# Mutating a nanobody against a phage tail assembly chaperone

The nanobody covered a patch of β-strand and an adjoining loop on its target, phage tail assembly chaperone protein (E, or 41 or 14). This surface offered an aspartate, exposed backbone, and nonpolar side chains interspersed with glycines.

Target sequence: MAFRLSKTRTFTATVHVGEESFVATFRALPDAQLSEFDAPGAETQKSFLRRVIAGLDGLLDDQDLPLGFSRELLEDLLDYSDLRVAMLGAYHTGFYRAKAGN

Starting nanobody: EVQLVESGGGLVQPGGSLRLSCAASGYDFSNNWMGWYRQAPGKGREFVAAISYGEFTTYADSVKGRFTISRDNSKNTVYLQMNSLRAEDTAVYYCAALESYRNRFTYWGQGTQVTVSS

Predicted structure:
Amino acid sequence: MAFRLSKTRTFTATVHVGEESFVATFRALPDAQLSEFDAPGAETQKSFLRRVIAGLDGLLDDQDLPLGFSRELLEDLLDYSDLRVAMLGAYHTGFYRAKAGN
Amino acid sequence: EVQLVESGGGLVQPGGSLRLSCAASGYDFSNNWMGWYRQAPGKGREFVAAISYGEFTTYADSVKGRFTISRDNSKNTVYLQMNSLRAEDTAVYYCAALESYRNRFTYWGQGTQVTVSS
């Protein structure tokens, strides 16, 4: 089957936080867009994740009730450095596999 | 328009089983949760179980190990398998769908009666 290069490519990856996990849907950025995210620091990490996260699944509140994907939920997650690092790791691993396997 | 239609309720003896179904239409299932609540006579609605599009699940403590929620995304249908039923499970069971921007279940079906008695 032929490969279709769509304008928007997405992939899913599991984000591991200790013993827990959730799933993120990421937009795969082409290399030409990565240079704008070279600066170190939390704001660059947040800007990148805002750009690439298209969905979040499997999140619960502290009473085990569902949390639906929203901009507000994403911002809550981005405010924690361990969650940012976990999501960045999941992006890198998932993107590299999709890029390499293509 | 969002519509949720429950089926599968009925009368069953203690220890028995029932399977509830909820067919949904007009609802965007992407990144959203569906679930079940129940309401016994004279009581408020109580959370039972929920399942996400990616099949993550959560259950109320009172039903863990006895009830199993599942979904068939090709049919836009959510199921609740209820085993080892007890008299305290008697209630009207409501299918519900989460509205992410409000972060609460805002869409509801009309309910299906489950009665557990000898």
């Amino acid at each position: 089957m032929a490969f279709r290069l769509s304008k928007t490519r997405t992939f899913t990856a599991t984000v591991h936080v200790g013993e827990e996990s959730f799933v993120a849907t990421f937009r795969a950025l082409p290399d030409a867009q990565l240079s704008e995210f070279d600066a170190p620091g939390a704001e660059t990490q947040k800007s990148f994740l805002r750009r690439v996260i298209a969905g979040l699944d499997g999140l619960l509140d502290d009473q085990d009730l569902p949390l639906g994907f929203s901009r507000e939920l994403l911002e809550d997650l981005l405010d924690y450095s361990d969650l940012r690092v976990a999501m960045l790791g999941a992006y890198h691993t998932g993107f590299y596999r999709a890029k390499a396997g293509n | 328009e969002v519509q949720l239609v429950e089926s599968g309720g009925g009368l069953v003896q203690p220890g028995g089983s029932l399977r509830l179904s909820c067919a949904a239409s007009g609802y965007d299932f992407s990144n959203n949760w569906m679930g079940w609540y129940r309401q016994a006579p004279g009581k408020g609605r109580e959370f039972v179980a929920a399942i996400s599009y990616g099949e993550f699940t959560t259950y109320a403590d009172s039903v863990k190990g006895r009830f199993t929620i599942s979904r068939d995304n090709s049919k836009n249908t959510v199921y609740l398998q209820m085993n080892s039923l007890r008299a305290e499970d008697t209630a009207v069971y409501y299918c519900a769908a989460l509205e992410s921007y409000r972060n609460r279940f805002t869409y509801w079906g009309q309910g299906t009666q489950v009665t557990v008695s000898s």

All structures and binding outcomes here were predicted by computation, and none was measured. Numbering runs sequentially along each chain and follows no antibody scheme.

In the starting model, the nanobody's CDR2 met the target strands at Val23 and Asp57. Binder residues Trp33, Ala50, Thr58, Leu98 and Phe105 gathered around Pro66 of the target loop. Each mutant was made from, and compared with, the current lead, meaning the best design up to that point.

## Serine in place of Thr58

With serine in place of Thr58, the mutant scored below the starting design. The threonine had rested against target Leu60 and Pro66 while hydrogen bonding to the backbone of Asp64. Serine keeps the hydroxyl, so the missing methyl probably mattered, although the mutant could not be placed reliably.

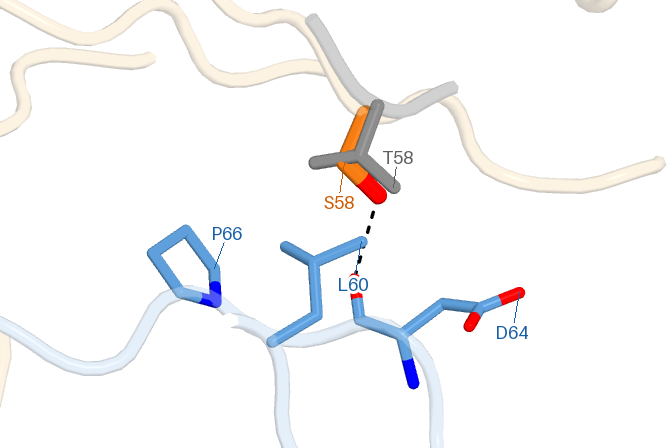
Serine (orange) in place of binder Thr58 (gray), with target Leu60, Asp64 and Pro66 (blue). These views use one predicted model apiece and draw its polar contacts as dashes; the text goes by what most predictions agree on, which may be fewer bonds.

## Arginine in place of Ser52

Arginine in place of Ser52 made the modelled interaction far weaker. The serine had hydrogen bonded to target Asp57, and the mutant had no dependable binding mode. Arginine can pair with aspartate, but it was probably too long for a gap that serine already spanned.

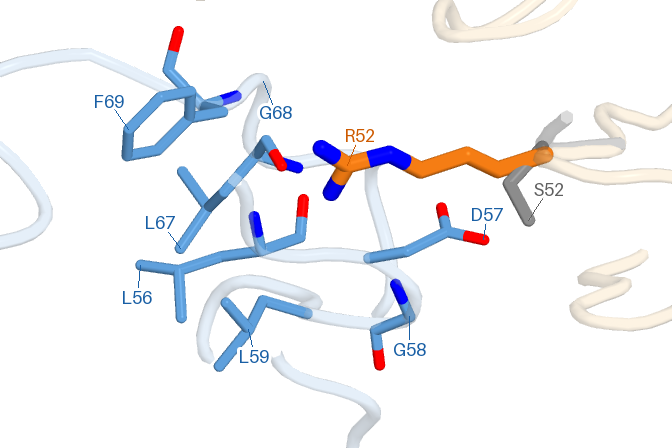
Arginine in place of Ser52, overlaid on the earlier pose near target Asp57, Gly58 and Leu67.

## Lysine in place of Ala50

The mutant with lysine in place of Ala50 scored far below the current lead. Alanine's methyl had touched target Pro66, where a long, charged chain would probably be crowded and poorly solvated. No convincing complex emerged.

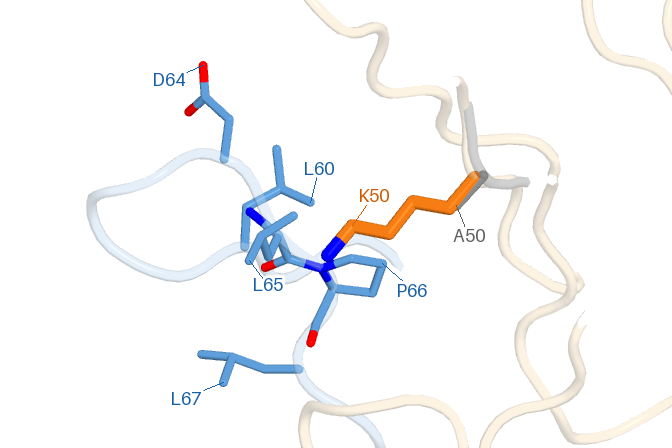
Lysine in place of Ala50, overlaid on the earlier pose near target Leu60, Leu65 and Pro66.

## Tyrosine in place of Asn31, leucine in place of Ala50, threonine in place of Phe56

Combining tyrosine in place of Asn31, leucine in place of Ala50 and threonine in place of Phe56 greatly weakened the modelled interaction. Binder Asn31 had only grazed the target, whereas Phe56 had covered target Val23, Asp57 and Gly58. Losing that ring or crowding target Pro66 with leucine could have been responsible, but the mutations came together and the resulting geometry was uncertain.

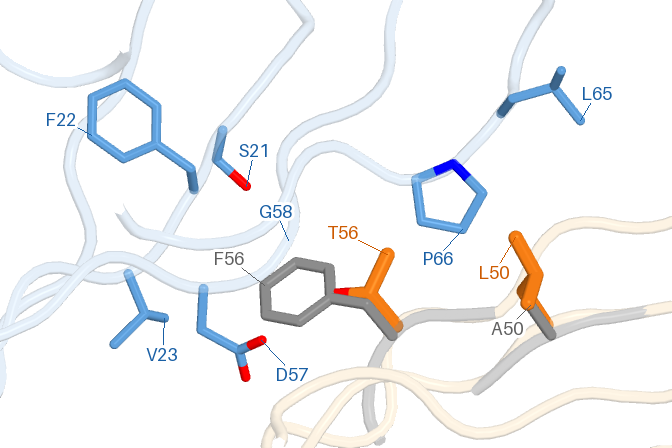
Threonine in place of Phe56 and leucine in place of Ala50, overlaid on the earlier pose near target Val23, Gly58 and Pro66.

## Asparagine in place of Phe56

Asparagine in place of Phe56 scored far below the current lead. The prediction no longer settled on an orientation. A small polar amide was presumably a poor substitute for a ring lying over target Val23 and the exposed backbone at Gly58.

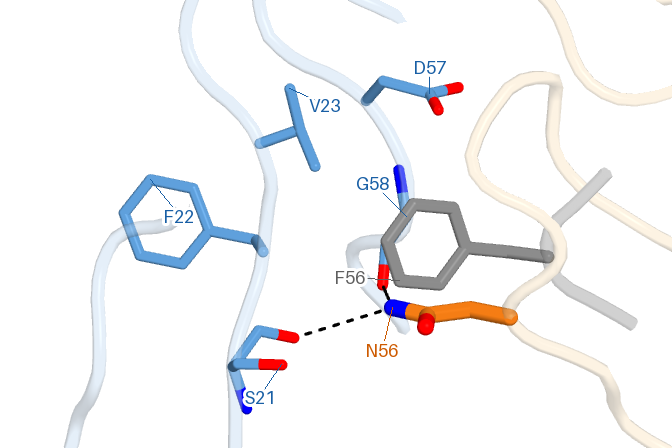
Asparagine in place of Phe56, with target Val23, Asp57 and Gly58.

## Arginine in place of Asn32

With arginine in place of Asn32, the modelled interaction got stronger, and this mutant became the current lead. Neither residue at this CDR1 position touched the target consistently, and binder Leu98 lost its contact with target Pro66. The contacts did not explain the gain.

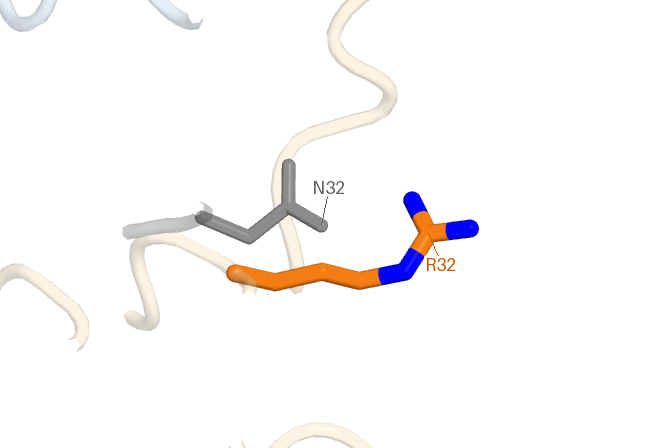
Arginine in place of Asn32, with no target residue near enough to draw.

## Lysine in place of Tyr53, isoleucine in place of Leu98, arginine in place of Tyr101

A mutant carrying lysine in place of Tyr53, isoleucine in place of Leu98 and arginine in place of Tyr101 scored below the current lead. At position 53, packing against target Asp57 gave way to a backbone hydrogen bond. Binder Ile98 and Phe47 picked up target Pro66, while position 101 still made no lasting contact. The added contacts brought no net benefit, and no single mutation could be blamed.

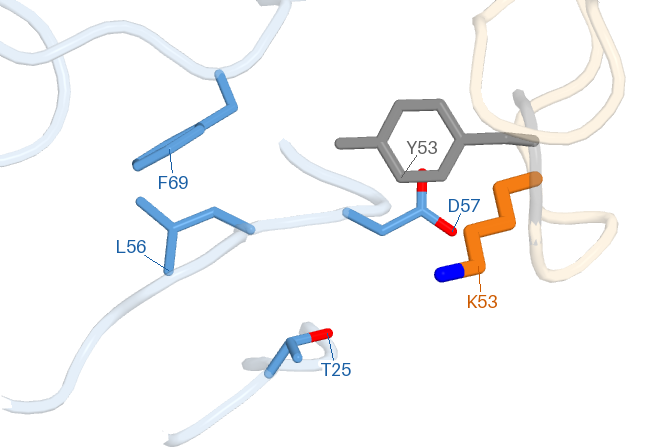
Lysine in place of Tyr53, with target Thr25, Leu56, Asp57 and Phe69.

## Alanine in place of Gly54, tryptophan in place of Phe56, asparagine in place of Ser100

Together, alanine in place of Gly54, tryptophan in place of Phe56 and asparagine in place of Ser100 weakened the modelled interaction. Alanine kept the backbone bond to target Asp57, tryptophan reached target Ser21 and Phe22, and asparagine only brushed target Gly68. The nanobody shifted, perhaps to accommodate the larger ring. Some contacts formed elsewhere, but others broke, including the hydrogen bond from binder Ser52 to target Asp57.

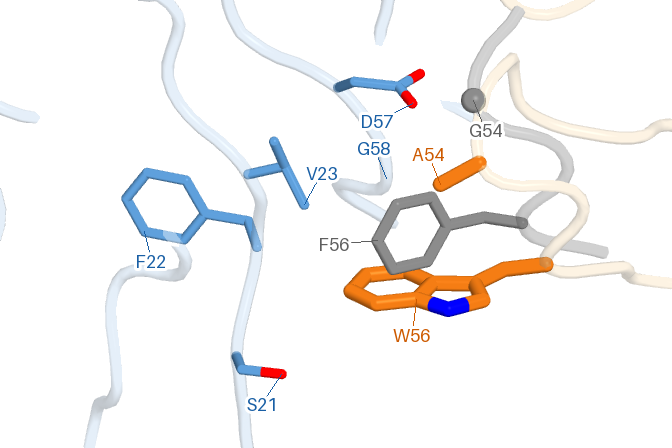
Tryptophan in place of Phe56 and alanine in place of Gly54, with target Ser21, Phe22, Val23 and Asp57.

## Phenylalanine in place of Gly54

Phenylalanine in place of Gly54 scored above the current lead and was carried forward with Arg32. The backbone bond to target Asp57 survived, and the new ring lay against target Thr12, Val23 and Asp57, probably helping by burying strand surface that glycine had left open. Binder Trp33 also gained a hydrogen bond to the backbone of target Leu67, and the backbone of binder Tyr53 gained one to Asp57.

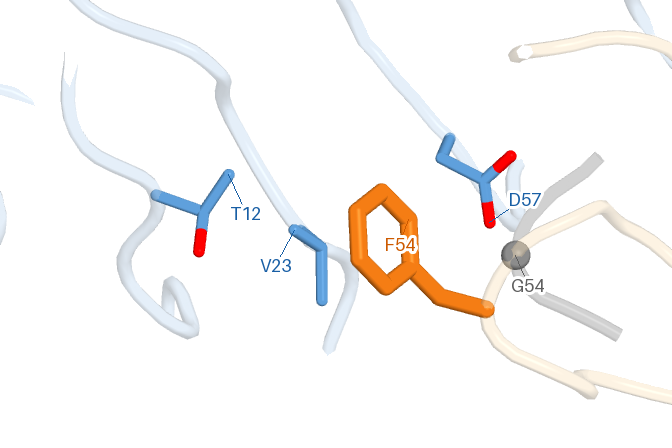
Phenylalanine in place of Gly54, with target Thr12, Val23 and Asp57.

## Leucine in place of Phe105

Leucine in place of Phe105 left the modelled interaction weaker. The ring had leaned on target Pro66, but leucine found no stable partner. Although binder Phe47 and Leu98 took up contact with that proline, binder Asn103 lost its hold on target Leu67 and Gly68, suggesting that the ring also helped position CDR3.

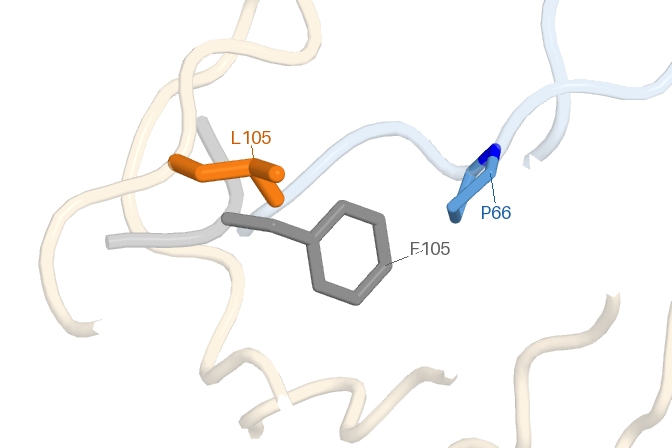
Leucine in place of Phe105, with target Pro66.

## Phenylalanine in place of Trp33, alanine in place of Thr58, glutamate in place of Ser100

With phenylalanine in place of Trp33, alanine in place of Thr58 and glutamate in place of Ser100, the mutant scored far below the current lead. Its placement was unreliable. The tryptophan had spanned target Gly58, Leu60 and Pro66, and both it and the threonine had hydrogen bonded to the loop backbone, which their replacement side chains could not do. Glutamate also brought charge near target Gly68, so any of the three might have contributed.

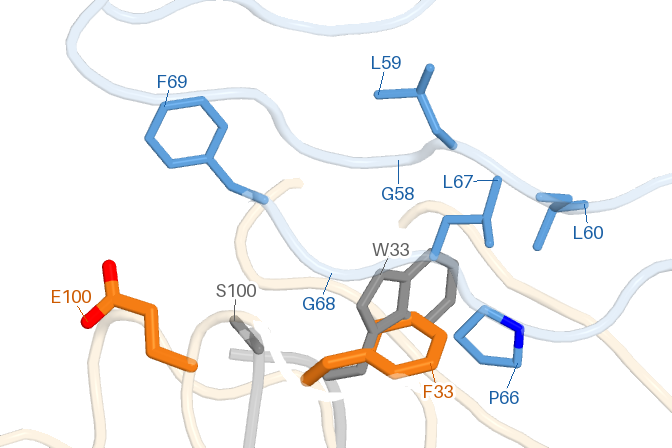
Phenylalanine in place of Trp33 and glutamate in place of Ser100, overlaid on the earlier pose near target Leu60, Pro66, Leu67 and Gly68.

## Phenylalanine in place of Tyr53

Phenylalanine in place of Tyr53 scored about level with the current lead and was not adopted. Both residues bonded to target Asp57 through their backbone, so the hydroxyl appeared dispensable.

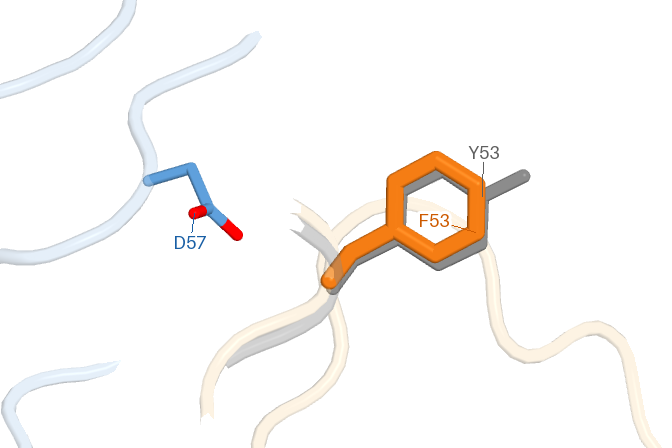
Phenylalanine in place of Tyr53, with target Asp57.

## Proline in place of Ala50

Proline in place of Ala50 sharply weakened the modelled interaction. It sat against target Pro66, which alanine by now only skimmed, but binder Thr58 lost its contacts with target Leu60, Asp64 and Pro66. Proline restricts the backbone and lacks an amide hydrogen, so it may have distorted the strands supporting that threonine.

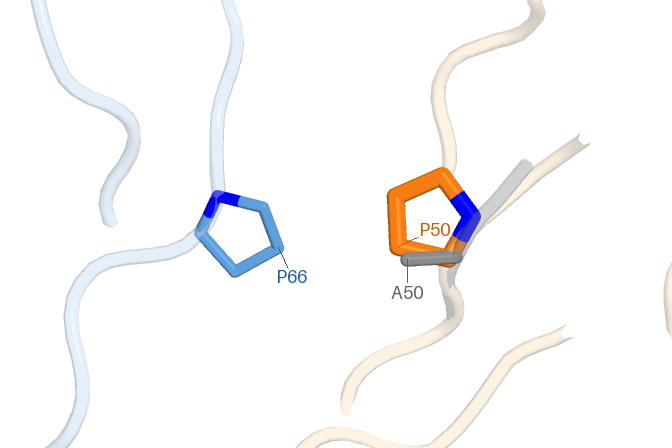
Proline in place of Ala50, with target Pro66.

## Methionine in place of Phe54

The mutant with methionine in place of Phe54 scored far below the current lead. Methionine held on to target Asp57 but not Thr12 or Val23, and the hydrogen bonds gained by binder Trp33 and Tyr53 disappeared. A flexible nonpolar chain apparently could not stand in for the flat ring.

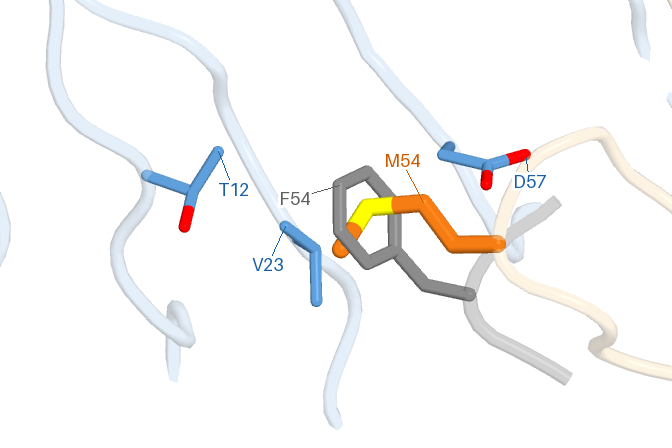
Methionine in place of Phe54, with target Thr12, Val23 and Asp57.

## Phenylalanine in place of Tyr53, asparagine in place of Ser100, serine in place of Tyr101

Phenylalanine in place of Tyr53, asparagine in place of Ser100 and serine in place of Tyr101 together strengthened the modelled interaction, and all three entered the current lead. Binder Asn100 reached target Phe69 as well as Gly68, while Phe53 kept its backbone bond to target Asp57 and Ser101 made no persistent contact. The asparagine was a plausible contributor, but it was never tested alone and had also appeared in a mutant that scored lower.

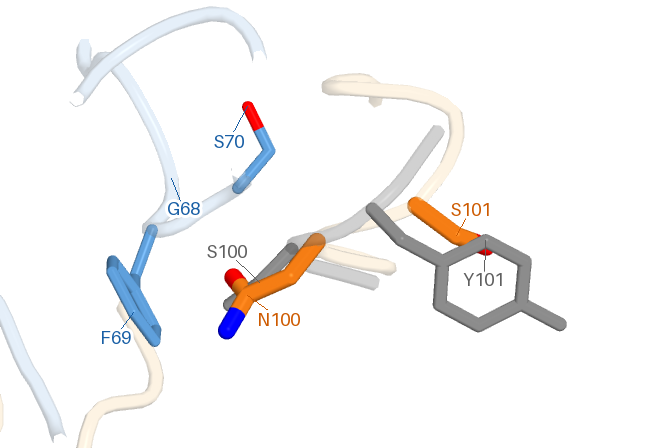
Asparagine in place of Ser100 and serine in place of Tyr101, with target Gly68, Phe69 and Ser70.

## Histidine in place of Asn31, valine in place of Thr58, phenylalanine in place of Asn100

The combination of histidine in place of Asn31, valine in place of Thr58 and phenylalanine in place of Asn100 scored far below the current lead. It gave no trustworthy complex. Binder Asn31 had been peripheral, but valine lacked the hydroxyl for bonding to target Asp64, and phenylalanine may have crowded target Gly68 and Phe69. These effects could not be separated.

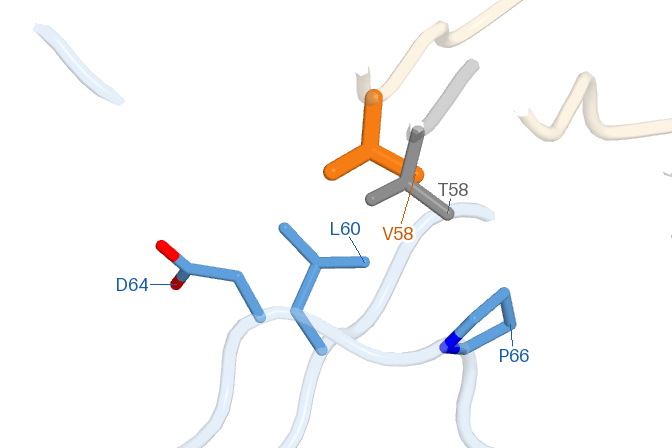
Valine in place of Thr58, with target Leu60, Asp64 and Pro66.

## Proline in place of Ser52

With proline in place of Ser52, the modelled interaction became much weaker. The binding geometry was unresolved. Like arginine, proline removed the small hydroxyl-bearing side chain that had bonded to target Asp57, and it may also have bent CDR2.

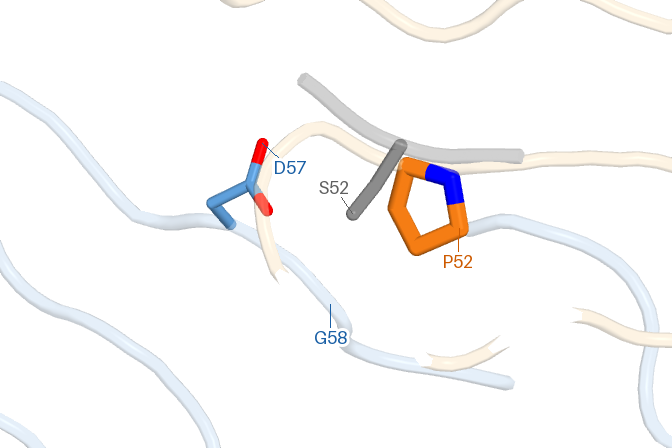
Proline in place of Ser52, overlaid on the earlier pose near target Asp57 and Gly58.

## The final design and what the predictions favored

The best design carried Arg32, Phe53, Phe54, Asn100 and Ser101. It scored far above the starting nanobody, and its interface was predicted with confidence.

Final sequence: EVQLVESGGGLVQPGGSLRLSCAASGYDFSNRWMGWYRQAPGKGREFVAAISFFEFTTYADSVKGRFTISRDNSKNTVYLQMNSLRAEDTAVYYCAALENSRNRFTYWGQGTQVTVSS

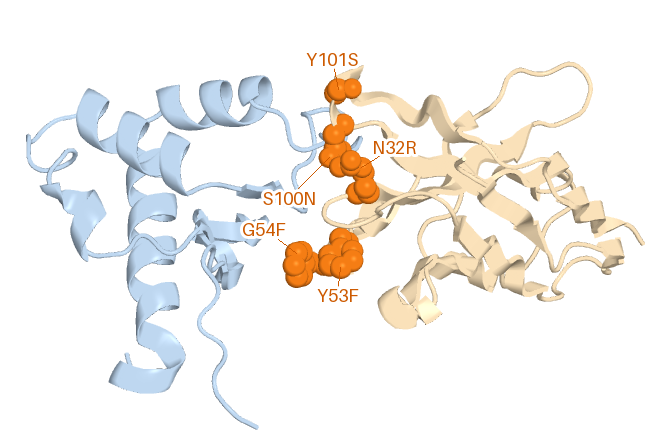
The final complex, with the target pale blue, the binder pale orange and the mutated side chains as orange spheres.

Over the target strands, the predictions favored phenylalanines at binder positions 54 and 56, covering the surface around target Val23. They also favored meeting target Asp57 with the small hydroxyl of binder Ser52 and the backbone of positions 53 and 54.

Along the target loop, they favored binder Trp33 and Phe105 against Pro66, framework Phe47 against Leu65, and a threonine at binder position 58, offering both methyl and hydroxyl. Binder Asn100 and Asn103 covered target Leu67 through Phe69. Arginine was preferred at binder position 32, for no reason visible in the contacts.

In the binder, the predictions argued against bulky residues or proline at positions 50 and 52, nonaromatic replacements at 54, 56 and 105, and giving up either feature of Thr58.